User: The target is the phage repressor protein: MLDFRAEAVLELLVDSELALPPTPIHENLRLDGETFSKRTVHRKLGLLVEEGYAERVLNGKGYYRAAEPGYELVEE

The starting nanobody, numbered sequentially along its chain, is: QVQLVESGGGLVQPGGSLRLSCAASGFTFSDHAMTWVRQAPGKGPEWIATILRDGSKYYDDSTKGRFTISRDNAKNTLYLQMTSLKPEDTALYYCAKLRSKLASDPPDSKSYRGPGTQVTVSS

Predicted structure:
Amino acid sequence: MLDFRAEAVLELLVDSELALPPTPIHENLRLDGETFSKRTVHRKLGLLVEEGYAERVLNGKGYYRAAEPGYELVEE
Amino acid sequence: QVQLVESGGGLVQPGGSLRLSCAASGFTFSDHAMTWVRQAPGKGPEWIATILRDGSKYYDDSTKGRFTISRDNAKNTLYLQMTSLKPEDTALYYCAKLRSKLASDPPDSKSYRGPGTQVTVSS
């Protein structure tokens, strides 16, 4: 079960189909009215990777994209 | 209906420059973050840059200093100025609208991307 912050991050990755670093993710959510910090976004990305819903890409660059289980979770 | 149409691609020699445009319609352009992405044959999408609705700009390190993202909200157009082009920059370049729940127009609940414009850097 993902909390609402982790779910918001995952939904953006799934919806966009992009590999994104934390900064544009955070700033897009902030402009949508979310108040949680960039640190929280980074922590939620780490959780999503640990749970298998997202993956790090572009080795060493800190980009994240949704993995297949993440697409399945959002699109159910 | 949301439309994004990229243009300005083509064949260019290494060291050359191109300016890509992305014409947007069907949504309130000024309310959305806009993004450039590229995809080379047989590879996944590669993020290049994002410009937020307040004009803040963020770049991938591999093209930083060579590529500049900008927007003209009066013309509903996103731009990518590319300089010092290299063969490894060869790819399909497309723009994307990121979702915004605070946007004023109905088709704003989803991200959307255009069909792309081809950039080929070769001698």

Advisor: The structures and binding effects are all predicted, not measured, and may be mistaken.

User: Any binding penalty from p.Leu98Thr/p.Ser100Asn in the binder?

Advisor: Yes, a large predicted penalty. In the starting binder's CDR3 loop, Leu98 rests against target Asn28 and Ser100 hydrogen-bonds to target Asp32. The mutant cannot be placed reliably, so its contacts are unknown. Threonine offers less nonpolar surface than leucine, but either swap could be responsible. The starting design remains the current lead.

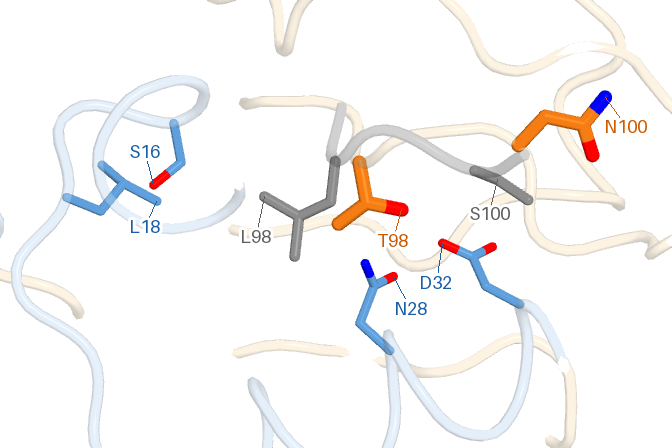
Swaps p.Leu98Thr/p.Ser100Asn are laid onto the earlier pose, with old side chains gray, new ones orange, and target Ser16, Leu18, Asn28 and Asp32 blue. These views use one predicted model apiece and draw its polar contacts as dashes; the text follows the consensus of the predictions, so the two can differ.

User: Identify the impact of p.Leu98Gln/p.Arg99Glu on binding strength.

Advisor: Predicted binding strength falls sharply, so the lead stands. Next to binder Leu98, Arg99 lies against target Leu12 and Asp15, while its backbone hydrogen-bonds to target Asn28. No dependable pose emerges for the mutant. Glutamate may repel Asp15, and glutamine may be too polar to replace leucine, but the effects cannot be separated.

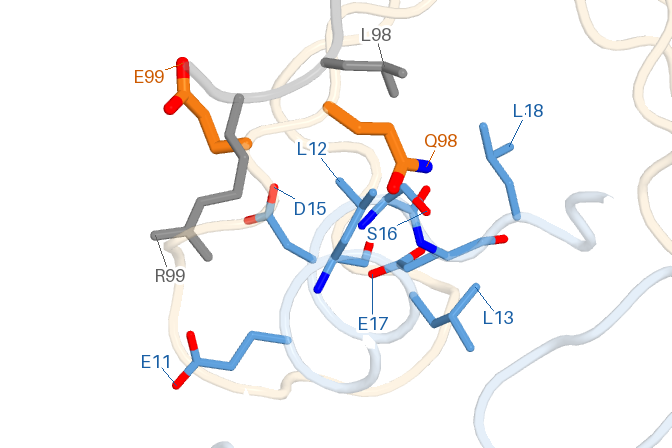
Swaps p.Leu98Gln/p.Arg99Glu are laid onto the earlier pose near target Leu12, Asp15 and Ser16.

User: How would you describe the impact of p.Ser100Met/p.Lys101Ile on binding?

Advisor: Negligible, by prediction, and neither swap is kept. Binder Ser100 and the Lys101 backbone originally hydrogen-bond to target Asp32. The pose now shifts: Met100 makes little contact, while Ile101 meets target Ala8, Glu11, Leu12 and Leu29 and bonds backbone to backbone with Asn28. Binder Arg99 loses its own bond to Asn28, so the new nonpolar packing may merely offset the losses.

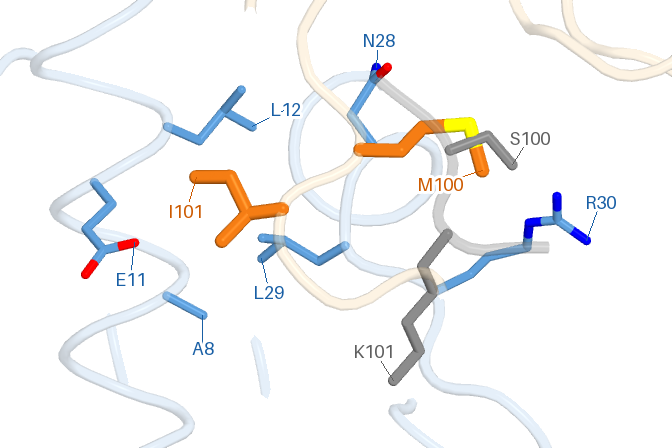
For p.Ser100Met/p.Lys101Ile, the old binder is laid onto the new pose near target Leu12, Asn28 and Leu29.

User: Any binding penalty from p.Arg99Tyr?

Advisor: None is predicted, and no bonus either, so the lead is unchanged. Tyrosine only grazes target Leu12, Asp15 and Asn28, which arginine engages more closely, and binder Leu102 leaves target Asp32. This suggests that arginine contributes little here overall, despite the nearby acid.

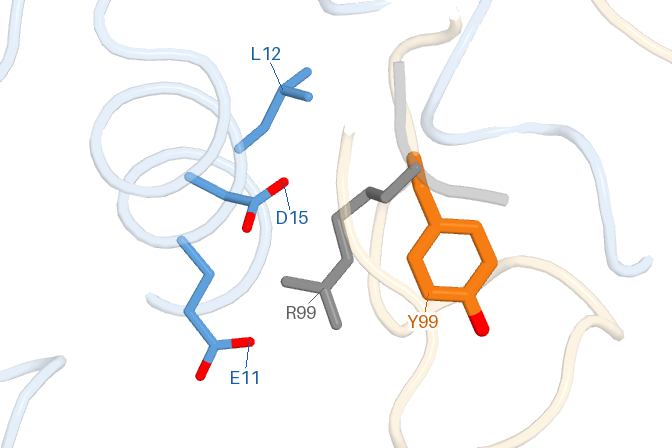
Swap p.Arg99Tyr is shown with target Glu11, Leu12 and Asp15.

User: What does p.Tyr58Gly/p.Ser111Lys do to binding strength?

Advisor: Computed binding strength decreases, and the mutant is dropped. Binder Tyr58, in CDR2, covers target Thr23 and Glu27, while Ser111, in CDR3, hydrogen-bonds to target Asp15 through both backbone and side chain. The mutant's placement is uncertain. Losing the aromatic ring or fitting in a long lysine could each be costly.

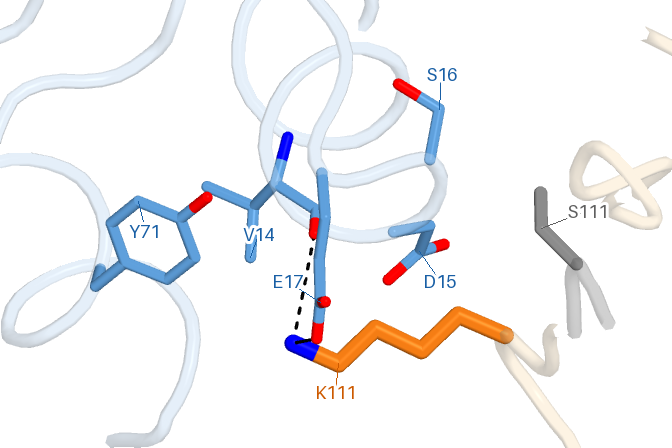
Swap p.Ser111Lys is shown with target Asp15, Ser16 and Glu17.

User: How would you describe the impact of p.Tyr58Phe/p.Ser111Gly?

Advisor: Most likely negligible, according to the prediction. Binder Phe58 covers target Thr23 and Glu27 as tyrosine does, and Gly111 retains the backbone bond to target Asp15 while giving up serine's other contacts. Both hydroxyl groups therefore look dispensable. The current lead stays.

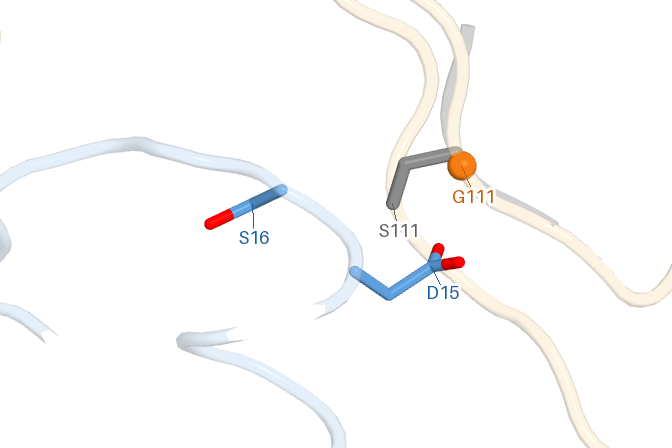
Swap p.Ser111Gly is shown with target Asp15 and Ser16.

User: Any binding penalty from p.Arg99Pro/p.Ser111Asp?

Advisor: None; it's a predicted bonus, and this becomes the current lead. Binder Pro99 preserves arginine's contacts and adds target Ser16. Asp111 still touches target Asp15, but without serine's hydrogen bonds. Elsewhere, binder Arg53 and Asp54 gain contacts with target Leu31, and binder Ala96 replaces Val37 against target Leu18. Proline may stiffen CDR3 in a useful shape, though neither swap is tested alone.

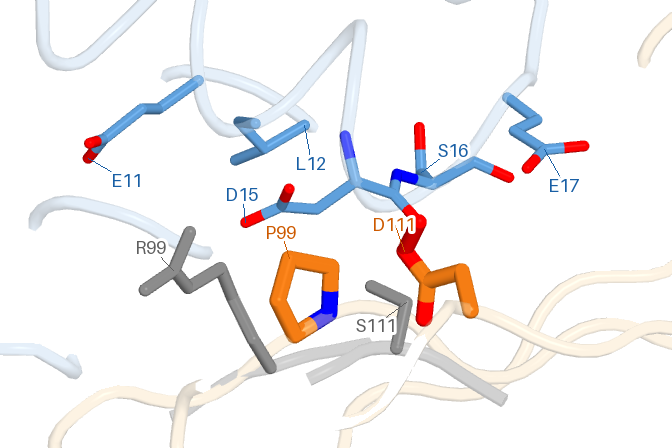
Swaps p.Arg99Pro/p.Ser111Asp are shown with target Leu12, Asp15 and Ser16.

User: Identify the impact of p.Leu102Gly/p.Asp111Gly on this lead's binding strength.

Advisor: Modelled binding strength is essentially unaffected. In CDR3, Gly102 gives up most of leucine's contact with target Asp32, while Gly111 trades aspartate's packing for a bond to the backbone of target Asp15. Binder Leu52 also reaches target Asn28. Gains and losses may cancel, and the lead stays as it is.

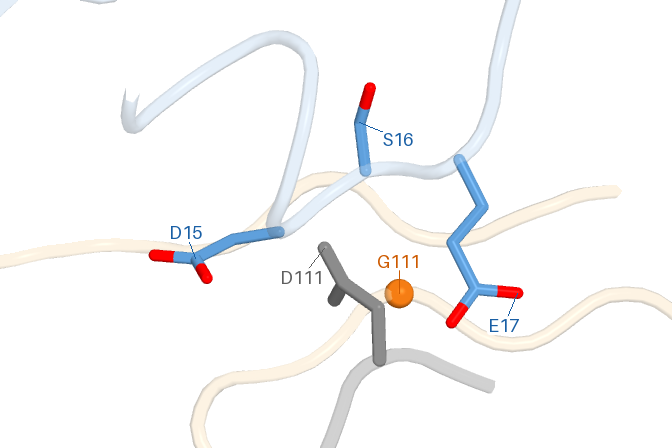
Swap p.Asp111Gly is shown with target Asp15, Ser16 and Glu17.

User: How would you describe the impact of p.Leu52Tyr?

Advisor: Strongly negative in the prediction, so leucine stays. Binder Leu52, in CDR2, sits against the target's helical Glu27 and Leu31. Tyrosine keeps those contacts, adds Asn28 and hydrogen-bonds to the backbone of target Pro24. However, binder Thr50 leaves Pro24, and binder Arg53 loses its bond to Leu31. The larger ring may displace its neighbors from the target.

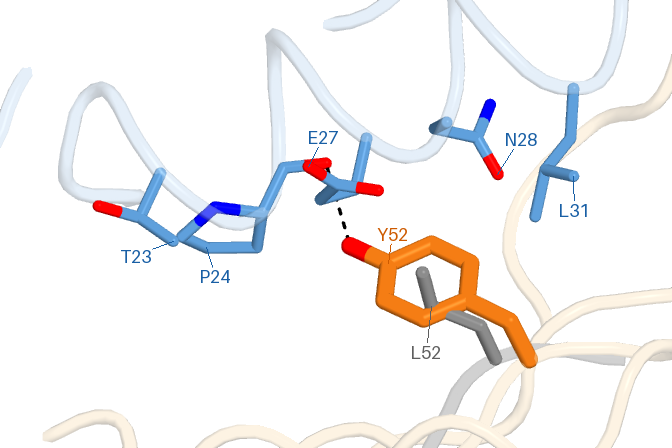
Swap p.Leu52Tyr is shown with target Pro24, Glu27, Asn28 and Leu31.

User: Any binding penalty from p.Leu52Ile/p.Asp54Asn?

Advisor: Yes, a penalty is predicted, and both swaps are dropped. Binder Ile52 touches target Glu27 and Leu31 just as leucine does. Asn54 loses aspartate's contact with Leu31 and only brushes target Arg30. Removing a negative charge near that arginine could matter, as could isoleucine's different branching.

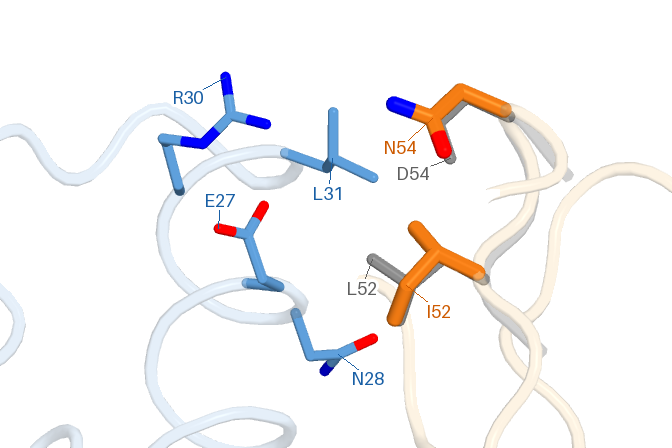
Swaps p.Leu52Ile/p.Asp54Asn are shown with target Glu27, Arg30 and Leu31.

User: What does p.Asp54Glu/p.Leu98Val do to binding strength?

Advisor: Expected binding strength drops steeply, so the lead holds. In the lead, binder Asp54 touches target Leu31 and binder Leu98 touches target Asn28; the mutant has no trustworthy pose to compare. Both swaps preserve chemical class, which suggests that length or shape matters at one position or both.

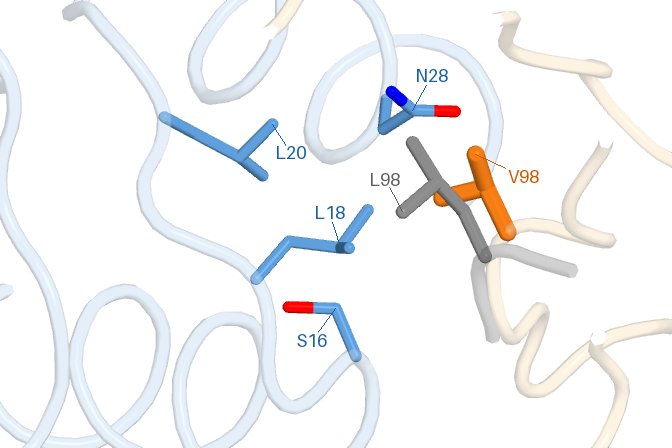
Swap p.Leu98Val is shown with target Ser16, Leu18, Leu20 and Asn28.

User: How would you describe the impact of p.Ala33Gly?

Advisor: Positive, by prediction, making this the current lead. Binder position 33, in CDR1, only skims target Asn28 with either residue. The gains lie in CDR2, where Leu52 now meets target Asn28 and Asp54 forms a salt bridge with target Arg30. Removing a methyl group may let that neighboring loop settle closer.

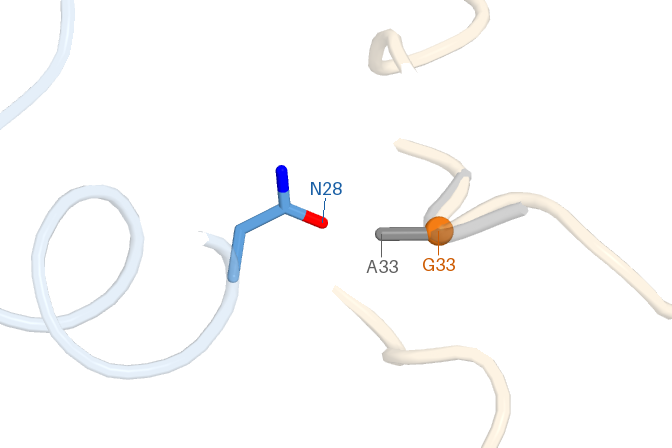
Swap p.Ala33Gly is shown with target Asn28.

User: Any binding penalty from p.Pro99Lys/p.Pro107Gly?

Advisor: Yes, a heavy computed penalty, so both prolines stay. Binder Lys99 keeps contact with target Asp15 and Asn28 but loses Leu12 and Ser16. The bridge from binder Asp54 to target Arg30 also goes. Binder position 107 makes no lasting contact either way. Lost packing or a floppier CDR3 could explain the result.

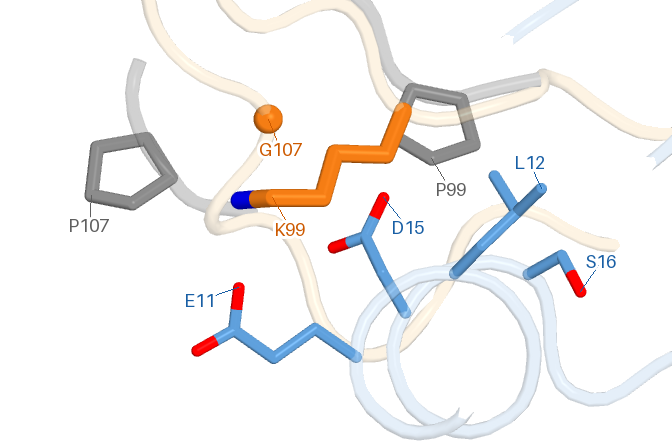
Swaps p.Pro99Lys/p.Pro107Gly are shown with target Leu12, Asp15 and Ser16.

User: Identify the impact of p.Leu102Gly/p.Asp111Gly now that the binder carries Gly33.

Advisor: Predicted binding strength increases, and this mutant becomes the current lead. In the Gly33 background, binder Leu102 and Asp111 have no stable hold on the target. Gly102 lightly touches target Asp32, and Gly111 bonds backbone to backbone with target Asp15. The same pair is neutral in the earlier background; here it may gain that bond with no packing left to sacrifice.

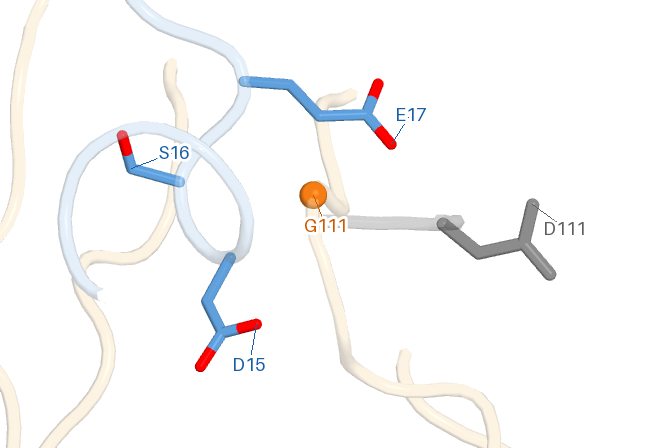
For p.Asp111Gly, the old binder is laid onto the new pose near target Asp15, Ser16 and Glu17.

User: How would you describe the impact of p.Leu52Tyr on this lead?

Advisor: Strongly negative again, as modelled, so it is discarded. Tyrosine keeps leucine's partners and adds packing and a hydrogen bond at target Pro24. Yet binder Thr50 loses Pro24, Arg53 loses a salt bridge to target Asp32, and Asp54 loses target Leu31. The ring's own gains seem to come at the expense of nearby CDR2 residues.

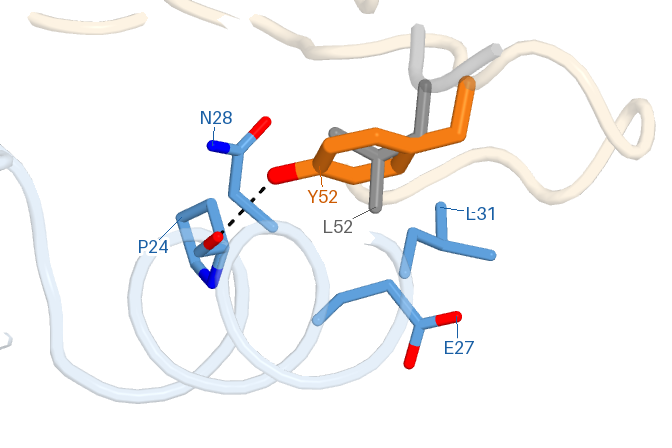
Swap p.Leu52Tyr is shown beside target Pro24, Glu27, Asn28 and Leu31.

User: Any binding penalty from p.Arg53Leu?

Advisor: Yes, a large one is predicted, and arginine stays. Binder Arg53 lies against target Leu31, hydrogen-bonds to its backbone and pairs with target Asp32. Leucine preserves only the packing. With no other swap involved, this points to arginine's charged, hydrogen-bonding tip as the valuable part.

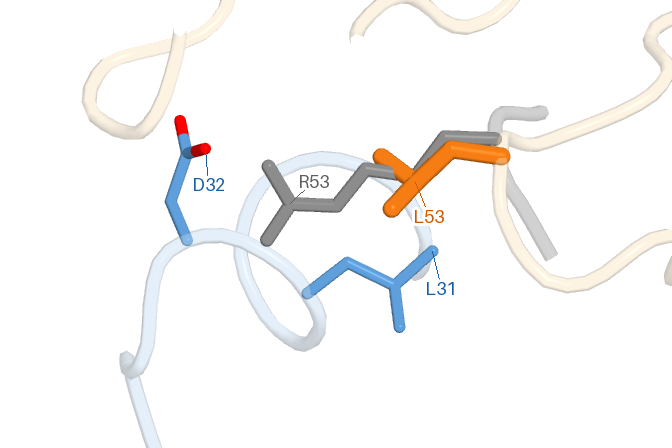
Swap p.Arg53Leu is shown with target Leu31 and Asp32.

User: What does p.Gly33His/p.Arg53Tyr do to binding strength?

Advisor: Computed binding strength decreases greatly, leaving the lead in place. Binder His33 reaches target Asn28 and Leu31, where glycine makes scant contact, while Tyr53 touches Leu31 without arginine's polar bonds. Binder Thr35, Thr50 and Leu52 lose target Leu18, Pro24 and Asn28, respectively. Crowding and the missing salt bridge may both contribute.

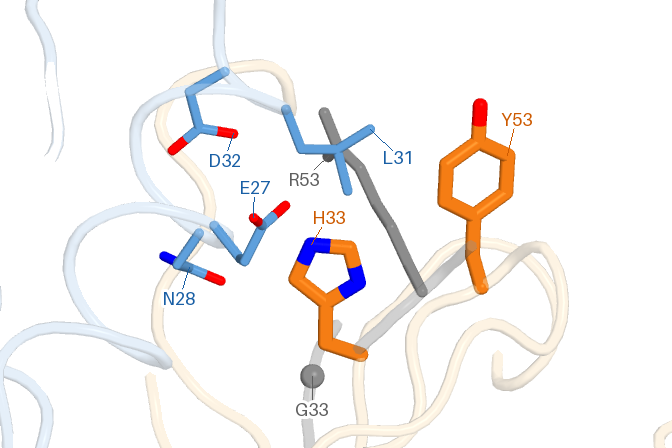
Swaps p.Gly33His/p.Arg53Tyr are shown with target Asn28, Leu31 and Asp32.

User: How would you describe the impact of p.Pro99Arg/p.Gly102Arg?

Advisor: Very negative, the prediction says, so neither is kept. Binder Arg99 gains a salt bridge to target Asp15 but gives up proline's contacts with Leu12 and Ser16. Arg102, like glycine, hardly meets target Asp32. Proline's fit may be worth more than the charge pair, although the swap at 102 could share the blame.

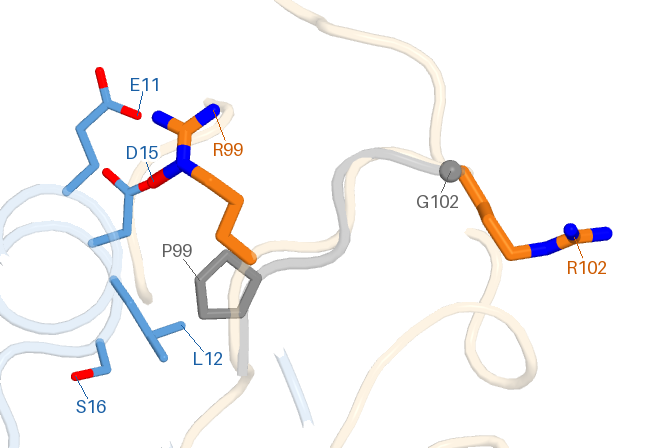
Swaps p.Pro99Arg/p.Gly102Arg are shown with target Leu12, Asp15 and Ser16.

User: Which design comes out best overall?

Advisor: The current lead, carrying p.Ala33Gly/p.Arg99Pro/p.Leu102Gly/p.Ser111Gly, is predicted to bind far better than the start, with a confidently modelled interface.

Its sequence is: QVQLVESGGGLVQPGGSLRLSCAASGFTFSDHGMTWVRQAPGKGPEWIATILRDGSKYYDDSTKGRFTISRDNAKNTLYLQMTSLKPEDTALYYCAKLPSKGASDPPDSKGYRGPGTQVTVSS

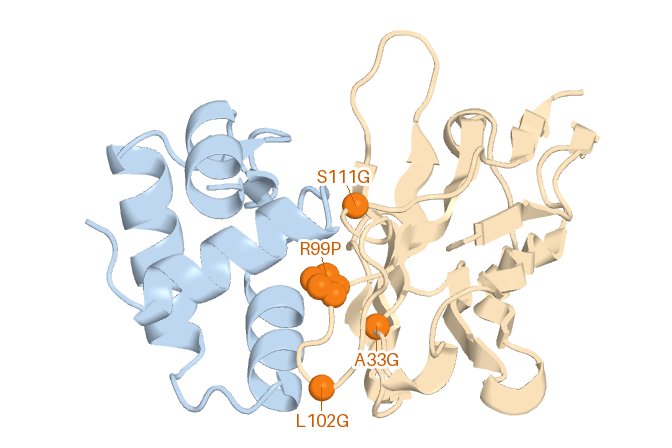
The whole complex shows the target in pale blue and the binder in pale orange, with the changed residues as orange spheres.

User: What does this target want from a binder?

Advisor: The predictions favor a CDR2 fitted closely to the target's helical residues from Thr23 to Asp32. That means a medium-sized aliphatic Leu52, a positive Arg53 for target Leu31 and Asp32, a short acidic Asp54 for target Arg30, and probably an aromatic ring at binder position 58. Glycine at binder position 33 appears to give this loop room.

In CDR3, they favor compact Pro99 against target Leu12, Asp15 and Ser16, and glycines at 102 and 111, the latter bonding to Asp15 through its backbone. Leu98 is worth keeping, though it is only ever changed alongside another residue. Binder Lys101 pairs with target Glu11 and Glu34 in the final model, but an earlier mutant tolerates its loss. The framework adds support, with Trp47 against target Pro21 and Tyr63, and acidic Glu46 and Asp60 facing target Lys61.

They disfavor tyrosine at binder position 52, uncharged replacements for Arg53 and, in paired swaps, histidine at 33 or long basic side chains in place of Pro99. Above all, they argue against adding bulk that wins a local contact while breaking those of its neighbors.